How does a nanobody grip a patch of protein where greasy side chains lie among loops, exposed backbone and acidic groups? It must cover the nonpolar surface without leaving polar atoms stranded from both water and a partner. Our target is an archease domain-containing protein from Chloroflexota, possibly just one domain of it.

Target sequence: MVRPPAFEELDHTADLALLIRGATLPELFVNAARAMFAQMTDQEPGQPAVKRRVRVTGIDVESLLVAWLNELLFLSETKREVYSGFQIHSLSARELRATVKGGPSAELDLLIKSATFHNLTVEAGPEGFQATVVLDV

Starting nanobody: EVQLVESGGGVVQPGGSLRLSCVASRIISNLPYAAWYRQTPGNQRDWLATILSGDRTSYADSVKGRFTVSRDNAKNTVYLQMNSLRPEDTALYYCRDLVDNYWGQGTLVTVSS

Predicted complex (target, then binder):
Amino acid sequence: MVRPPAFEELDHTADLALLIRGATLPELFVNAARAMFAQMTDQEPGQPAVKRRVRVTGIDVESLLVAWLNELLFLSETKREVYSGFQIHSLSARELRATVKGGPSAELDLLIKSATFHNLTVEAGPEGFQATVVLDV
Amino acid sequence: EVQLVESGGGVVQPGGSLRLSCVASRIISNLPYAAWYRQTPGNQRDWLATILSGDRTSYADSVKGRFTVSRDNAKNTVYLQMNSLRPEDTALYYCRDLVDNYWGQGTLVTVSS
Repeated sequence: MVRPPAFEELDHTADLALLIRGATLPELFVNAARAMFAQMTDQEPGQPAVKRRVRVTGIDVESLLVAWLNELLFLSETKREVYSGFQIHSLSARELRATVKGGPSAELDLLIKSATFHNLTVEAGPEGFQATVVLDV
Repeated sequence: EVQLVESGGGVVQPGGSLRLSCVASRIISNLPYAAWYRQTPGNQRDWLATILSGDRTSYADSVKGRFTVSRDNAKNTVYLQMNSLRPEDTALYYCRDLVDNYWGQGTLVTVSS
């Protein structure tokens, strides 16, 4: 007796990979956030303008980056906002504090579920940092 | 205000060793993310090595295997251990804070007979 397989491999999933660069670590984090929201919409944030304080923690730079992006996605979803301004106030070994600026969003071009750890490494080199962030869409 | 101070430079023979230090005078946690550069007259600063939190390191090919970056968080200090020194390693050596982009004044290393 042959049972059907427990799983079947479907067509490839639609993950989005972004190569992010920055001369400093705060710049890398800002550029990652800017790139992520640029994928979600090409429209400016609506009115009224808002500012949100953000604090995340992690155990290394990769976990801080993932926590940063996922907190912004959480805020965006729960407040129905998109962000276009990002200011990192502090970035330690285990903590990031920032202010983000944006406003209401009407409709998104792309729904991003989360930022992932998939093959994530923050690499340092002559021109600063780079990382490839895989977003689950 | 953050001030980074490099020390440990000097004159050494080829094949010798030196250990450079970079101390942050005002911010204990600011050196979780630091890098070393060097500069010869008339040239731009060359990246040598970076140390991230958790003591993860990366190196330029020109120094890999000879130089080692390390950290002592209790002293808020980052080190560059330089072994098997060559005349082409003669340069002014700088440390850099990779969060707030501060640079030290540099410490001179001269490798000559």

All structures and binding outcomes here come from a model; none has been measured. Numbering runs sequentially along each chain rather than following an antibody scheme. Every change is made in the binder, and each variant is compared with the reference, the best design so far.

## Variant 1

Problem: What does Tyr33Arg, which replaces a ring in CDR1 with a positive charge, do to binding?

Solution: It is predicted to be severely damaging. Tyr33 rests against target Leu25, Ser92 and Ala93 and hydrogen-bonds to the Ser92 backbone. With arginine, the model finds no reliable binding mode, probably because these uncharged neighbors offer little compensation for burying a charge.

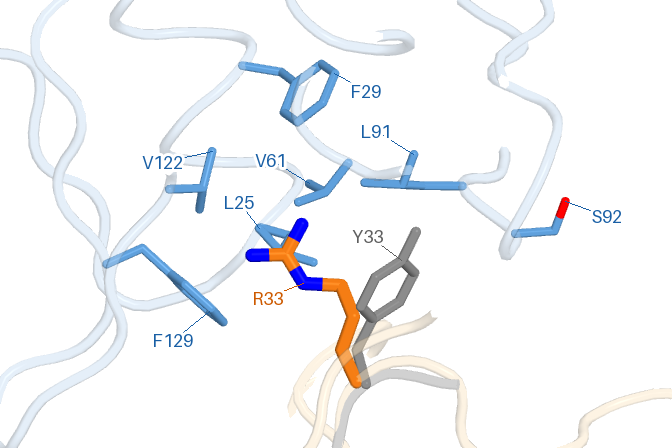
Tyr33Arg, overlaid on the reference pose near Leu25, Val61 and Ser92, with the old side chain gray, the new one orange and target residues blue. Here and below, any dashes link polar atoms that lie close in one sampled model; the description keeps to bonds found in a majority of the models.

## Variant 2

Problem: How does Tyr33Arg fare alongside Ser53Ile in CDR2 and Arg96Ser in CDR3?

Solution: The combination is predicted to be very damaging. In the reference, Ser53 touches target Ala93, while Arg96 only grazes Ala23 and Thr24. The variant cannot be placed with confidence. Tyr33Arg does this alone, so we cannot judge its companions.

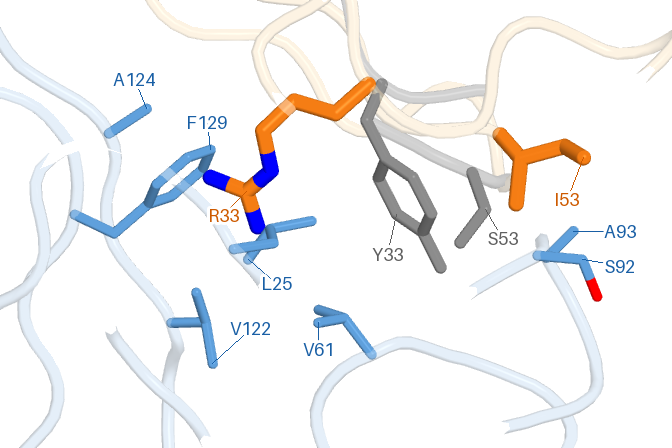
Tyr33Arg and Ser53Ile, overlaid on the reference pose near target Leu25, Ser92 and Ala93.

## Variant 3

Problem: What happens when Arg56Tyr puts an aromatic ring in CDR2?

Solution: The change is predicted to be highly damaging. Arg56 forms a salt bridge with target Glu62 and a hydrogen bond to the Val122 backbone. Neutral tyrosine cannot supply that charge pair, which may be why the pose becomes uncertain.

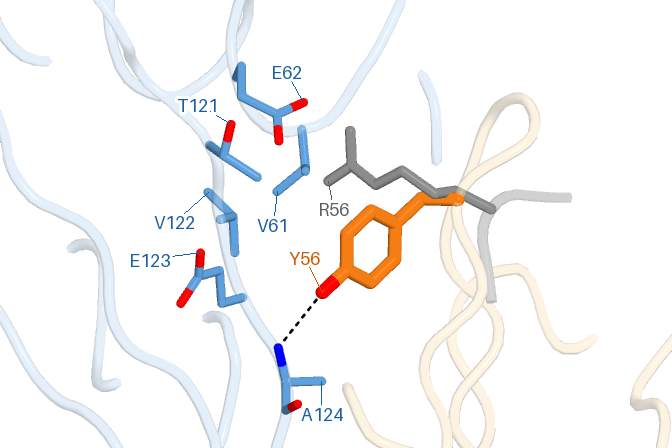
Arg56Tyr beside target Glu62 and Val122.

## Variant 4

Problem: What follows from removing a CDR3 side chain with Leu98Gly?

Solution: Glycine is predicted to be severely damaging. Leu98 packs against target Phe129, and its backbone hydrogen-bonds to that of Leu25. No dependable pose remains. Glycine presumably both forfeits the packing and loosens the loop that presents the hydrogen bond.

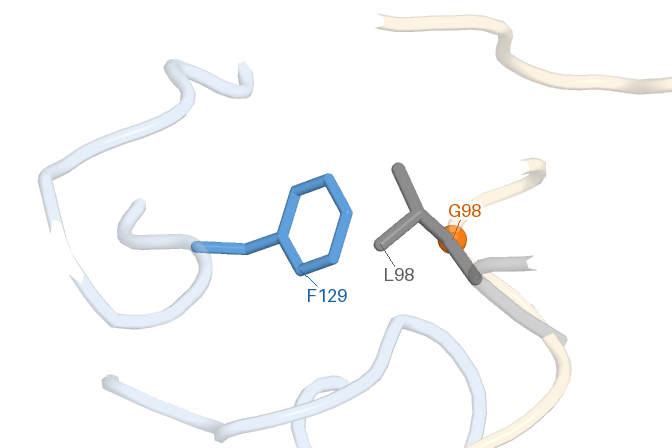
Leu98Gly beside target Phe129.

## Variant 5

Problem: How does a small polar amide, introduced by Arg56Asn, perform in CDR2?

Solution: This too is predicted to be very damaging, and no convincing complex emerges. Asparagine can donate hydrogen bonds, but it lacks the length and charge with which arginine engages target Glu62 and Val122. Polarity alone seems insufficient.

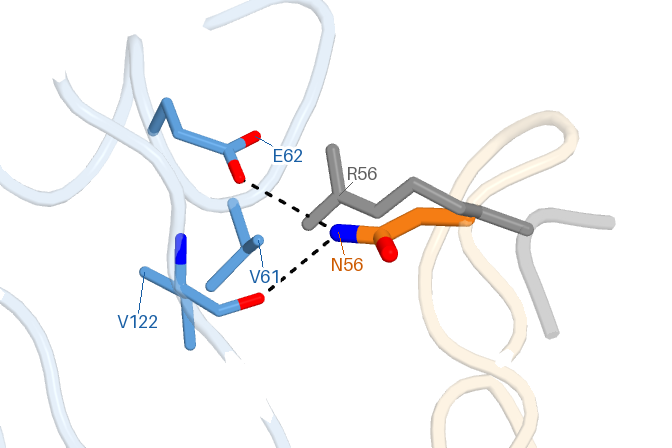
Arg56Asn near target Val61, Glu62 and Val122.

## Variant 6

Problem: What is the effect of deleting one hydroxyl from CDR2 with Ser53Ala?

Solution: The change is predicted to be advantageous, and this variant becomes the reference. Both serine and alanine lie against target Ala93, so the contacts do not explain the gain. Perhaps a methyl group is cheaper to bury there than a hydroxyl.

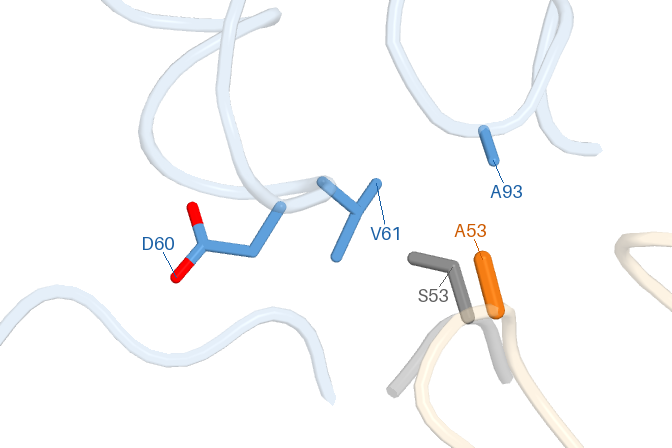
Ser53Ala near target Asp60, Val61 and Ala93.

## Variant 7

Problem: What do Leu52Ser in CDR2 and Arg96Ile and Asn101Leu in CDR3 do together?

Solution: They are predicted to be highly damaging. Leu52 ordinarily meets target Phe129, Asn101 meets Thr24, and Arg96 skims Ala23 and Thr24. The new pose is unreliable. Serine probably leaves nonpolar surface uncovered, but any of the three could be responsible.

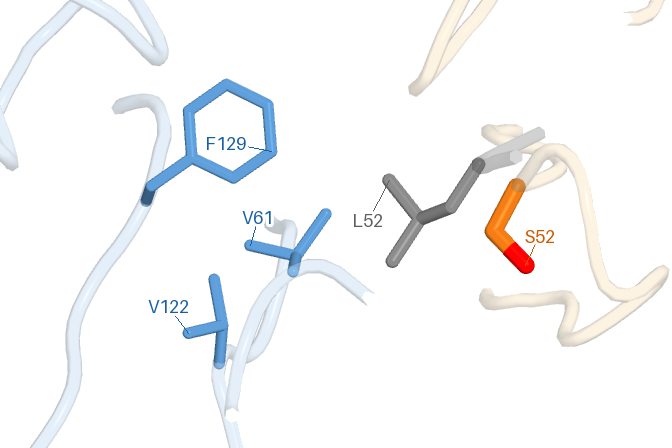
Leu52Ser near target Val61, Val122 and Phe129.

## Variant 8

Problem: What comes of Arg96Phe, a ring at the base of CDR3?

Solution: It is predicted to be severely damaging. Arginine's light contact with target Ala23 and Thr24 gives way to no consistent contact. Binder Tyr33 gains target Leu91, but binder Val99 and Asn101 lose Pro26 and Thr24, respectively. Arg96 may therefore help position the rest of its loop.

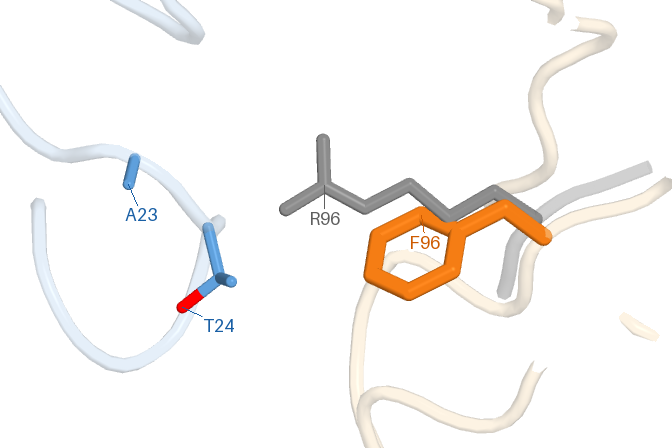
Arg96Phe beside target Ala23 and Thr24.

## Variant 9

Problem: How does Tyr33Arg behave now that the reference carries Ala53?

Solution: Again it is predicted to be very damaging. Here Tyr33 contacts target Leu25, Val61 and Ser92, keeping its hydrogen bond to the Ser92 backbone. Arginine still yields no trustworthy pose, consistent with a largely greasy setting.

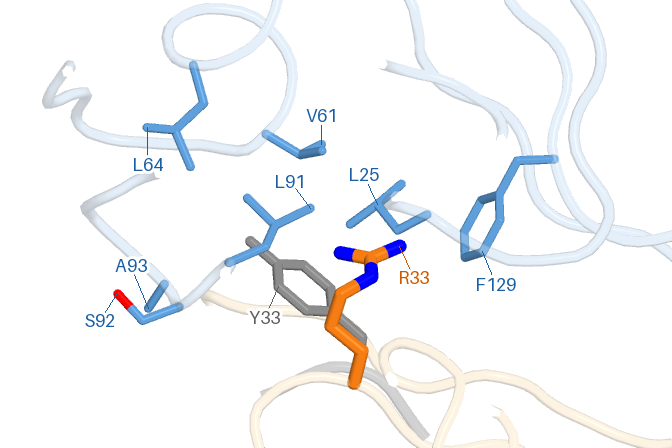
Tyr33Arg, overlaid on the reference pose near target Leu25, Val61 and Ser92.

## Variant 10

Problem: What does exchanging a CDR3 amide for an imidazole, Asn101His, bring?

Solution: Histidine is predicted to be highly damaging. Asn101 sits against target Thr24, whereas the variant has no well-defined placement. The ring may be too bulky, though this one contact hardly explains so large an effect.

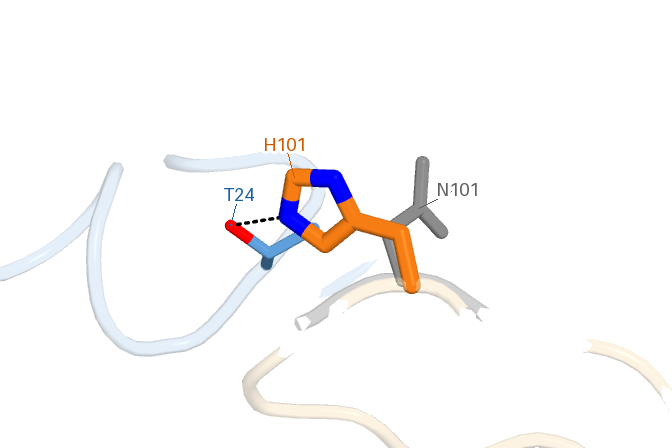
Asn101His beside target Thr24.

## Variant 11

Problem: Tyr33Phe keeps the CDR1 ring and drops its hydroxyl, with what result?

Solution: Even this is predicted to be severely damaging. Phenylalanine still touches target Leu25 and Ser92, but loses both the Val61 contact and the hydrogen bond to the Ser92 backbone. The hydroxyl may help seat the ring in this reference.

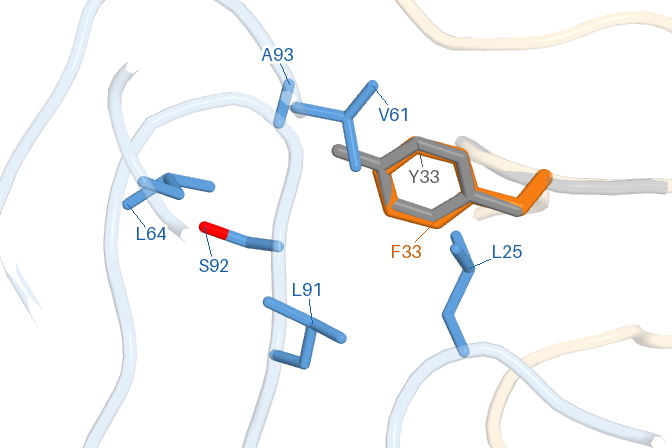
Tyr33Phe near target Leu25, Val61 and Ser92.

## Variant 12

Problem: How does the larger ring of Tyr33Trp fare in CDR1?

Solution: Tryptophan is predicted to be very damaging, leaving the pose in doubt. Its indole may not fit where tyrosine lies among target Leu25, Val61 and Ser92. Being aromatic appears not to be enough.

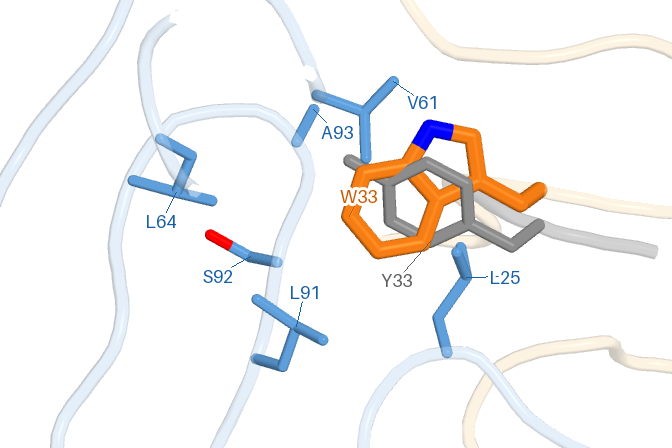
Tyr33Trp near target Leu25, Val61 and Ser92.

## Variant 13

Problem: What happens when Leu52Tyr enlarges a CDR2 side chain?

Solution: The change is predicted to be tolerated, with no clear gain, so the reference stands. Tyrosine keeps leucine's contact with target Phe129, adds Val61 and Ala124, and hydrogen-bonds to the Val122 and Ala124 backbone. Binder Arg96 also bonds to the target Ala23 backbone. However, binder Tyr33 loses its packing and hydrogen bond with Ser92, which may offset these gains.

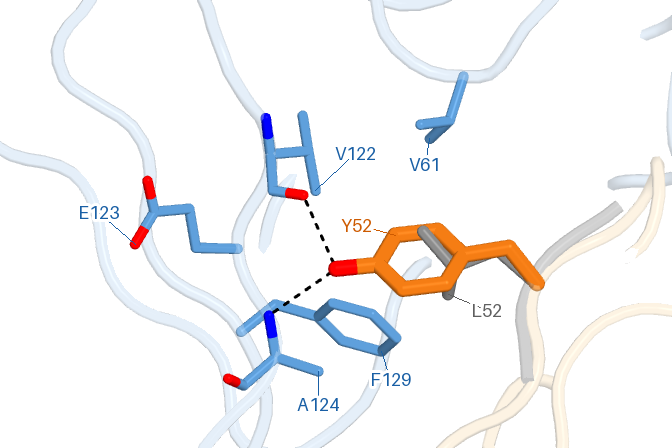
Leu52Tyr among target Val61, Val122, Ala124 and Phe129.

## Variant 14

Problem: What does the same sort of enlargement, Leu98Phe, do in CDR3?

Solution: It is predicted to be damaging, though less so than glycine. The backbone hydrogen bond with target Leu25 and the packing against Phe129 both survive. Binder Arg96 gains a hydrogen bond to the Ala23 backbone, while binder Val99 loses target Pro26. The ring may nudge the loop out of place.

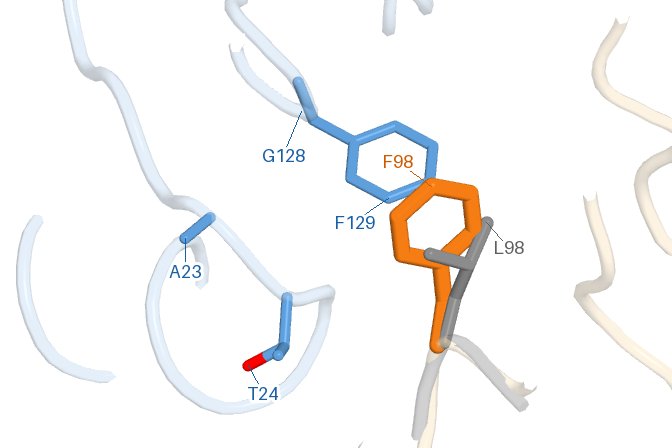
Leu98Phe near target Thr24, Gly128 and Phe129.

## Variant 15

Problem: How does Leu52Phe, a ring without a hydroxyl, perform in CDR2?

Solution: Phenylalanine is predicted to be advantageous and enters the reference. Where leucine reaches only target Phe129, the ring also covers Val61, Val122 and Ala124. Binder Tyr33 stops packing against Ser92 but, unlike in the Tyr52 variant, keeps its hydrogen bond. The likely benefit is broader nonpolar packing with no hydroxyl to accommodate.

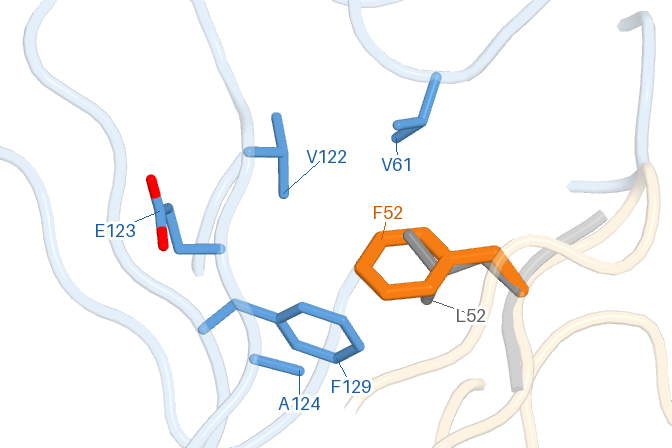
Leu52Phe among target Val61, Val122, Ala124 and Phe129.

## Variant 16

Problem: What results from combining Ser29Pro and Pro32Asp in CDR1 with Asp100Asn in CDR3?

Solution: The set is predicted to be advantageous, and all three changes carry forward. Pro32 only brushes target Leu91, Ser92 and Ala93, whereas Asp32 packs against Ala93 and hydrogen-bonds to its backbone. Positions 29 and 100 make no lasting contact before or after. Binder Val99 gains target Leu91, while binder Tyr33 loses its Ser92 hydrogen bond, so that bond is apparently dispensable here. Asp32 may contribute, but no change is tested alone.

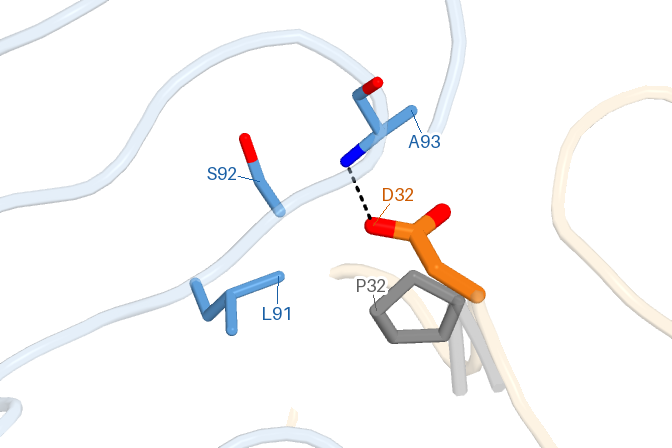
Pro32Asp beside target Leu91, Ser92 and Ala93.

## Variant 17

Problem: How do Asp32Tyr and Tyr33His in CDR1 fare together with Arg56Tyr in CDR2?

Solution: The trio is predicted to be severely damaging, with no credible pose. It replaces the residues that engage target Ala93, Leu25 and Val61, and Glu62 and Val122. Arg56Tyr is very damaging alone in the starting design, so the other two cannot be assessed.

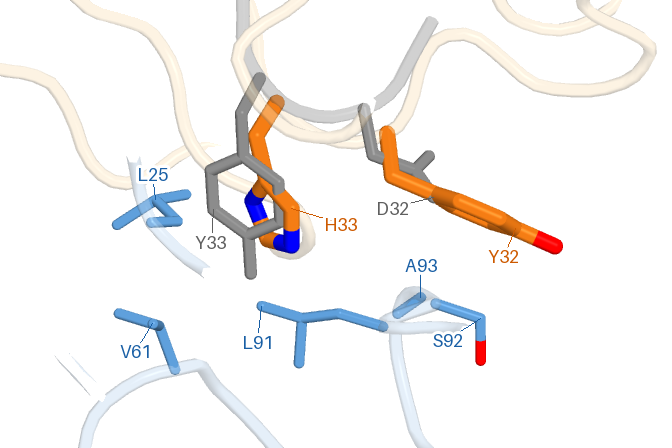
Tyr33His and Asp32Tyr near target Leu25, Val61 and Ala93.

## Variant 18

Problem: What does Leu98Phe do in CDR3 of the present reference?

Solution: Once more it is predicted to be damaging. Phe98 keeps the interactions with target Leu25 and Phe129 and adds Gly128. Binder Tyr33 and Arg96 gain hydrogen bonds to the Ser92 and Ala23 backbones, respectively. The contacts do not explain the decline, a reminder that more contacts need not mean a better fit.

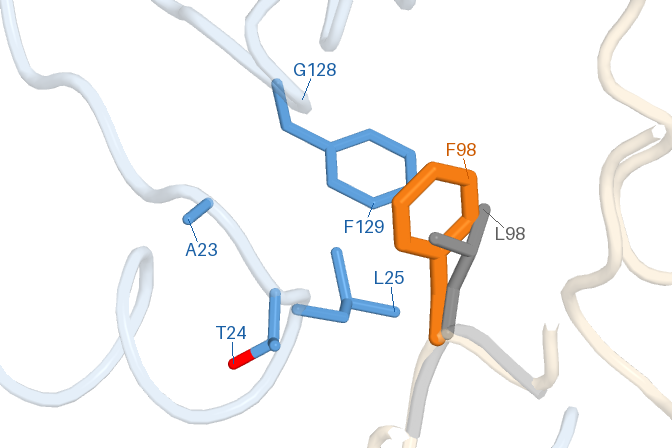
Leu98Phe near target Leu25, Gly128 and Phe129.

## What this target wants

The best design is variant 16, carrying Ser29Pro, Pro32Asp, Leu52Phe, Ser53Ala and Asp100Asn. It is predicted to bind far better than the start, with a confidently modelled interface.

Final nanobody: EVQLVESGGGVVQPGGSLRLSCVASRIIPNLDYAAWYRQTPGNQRDWLATIFAGDRTSYADSVKGRFTVSRDNAKNTVYLQMNSLRPEDTALYYCRDLVNNYWGQGTLVTVSS

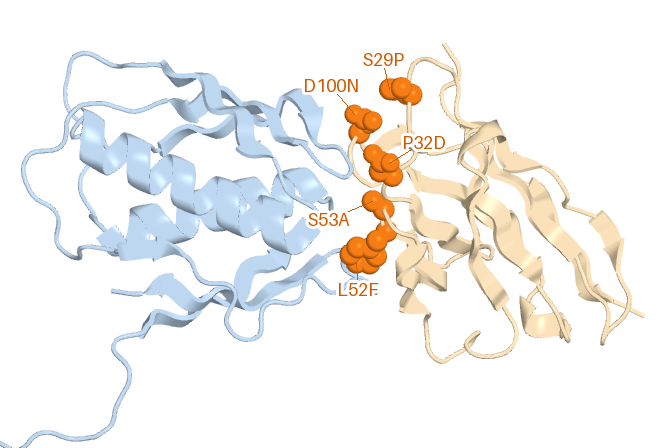
The final complex, with the target pale blue, the binder pale orange and side chains that differ from the start as orange spheres.

The predictions favor a nonpolar center with closely matched shapes. Binder Tyr33 covers target Leu25 and Val61; Phe52 spans Val61, Val122, Ala124 and Phe129; and Leu98 packs against Phe129 while pairing its backbone with Leu25. Small, nonpolar Ala53 suits target Ala93. Binder Trp47, Thr50, Ser58 and Val99 add contacts that no variant tests directly.

For polar partners, the predictions favor the long, positive Arg56 opposite target Glu62 and the Val122 backbone. They support keeping Arg96 and Asn101 near target Thr24, and Asp32 against the Ala93 backbone, though only as tested with Pro29 and Asn100.

They argue against arginine, phenylalanine or tryptophan at binder position 33, neutral replacements at 56, glycine or phenylalanine at 98, phenylalanine at 96 and histidine at 101. Among the single changes, extra bulk is predicted to pay only at position 52, and there only without a hydroxyl.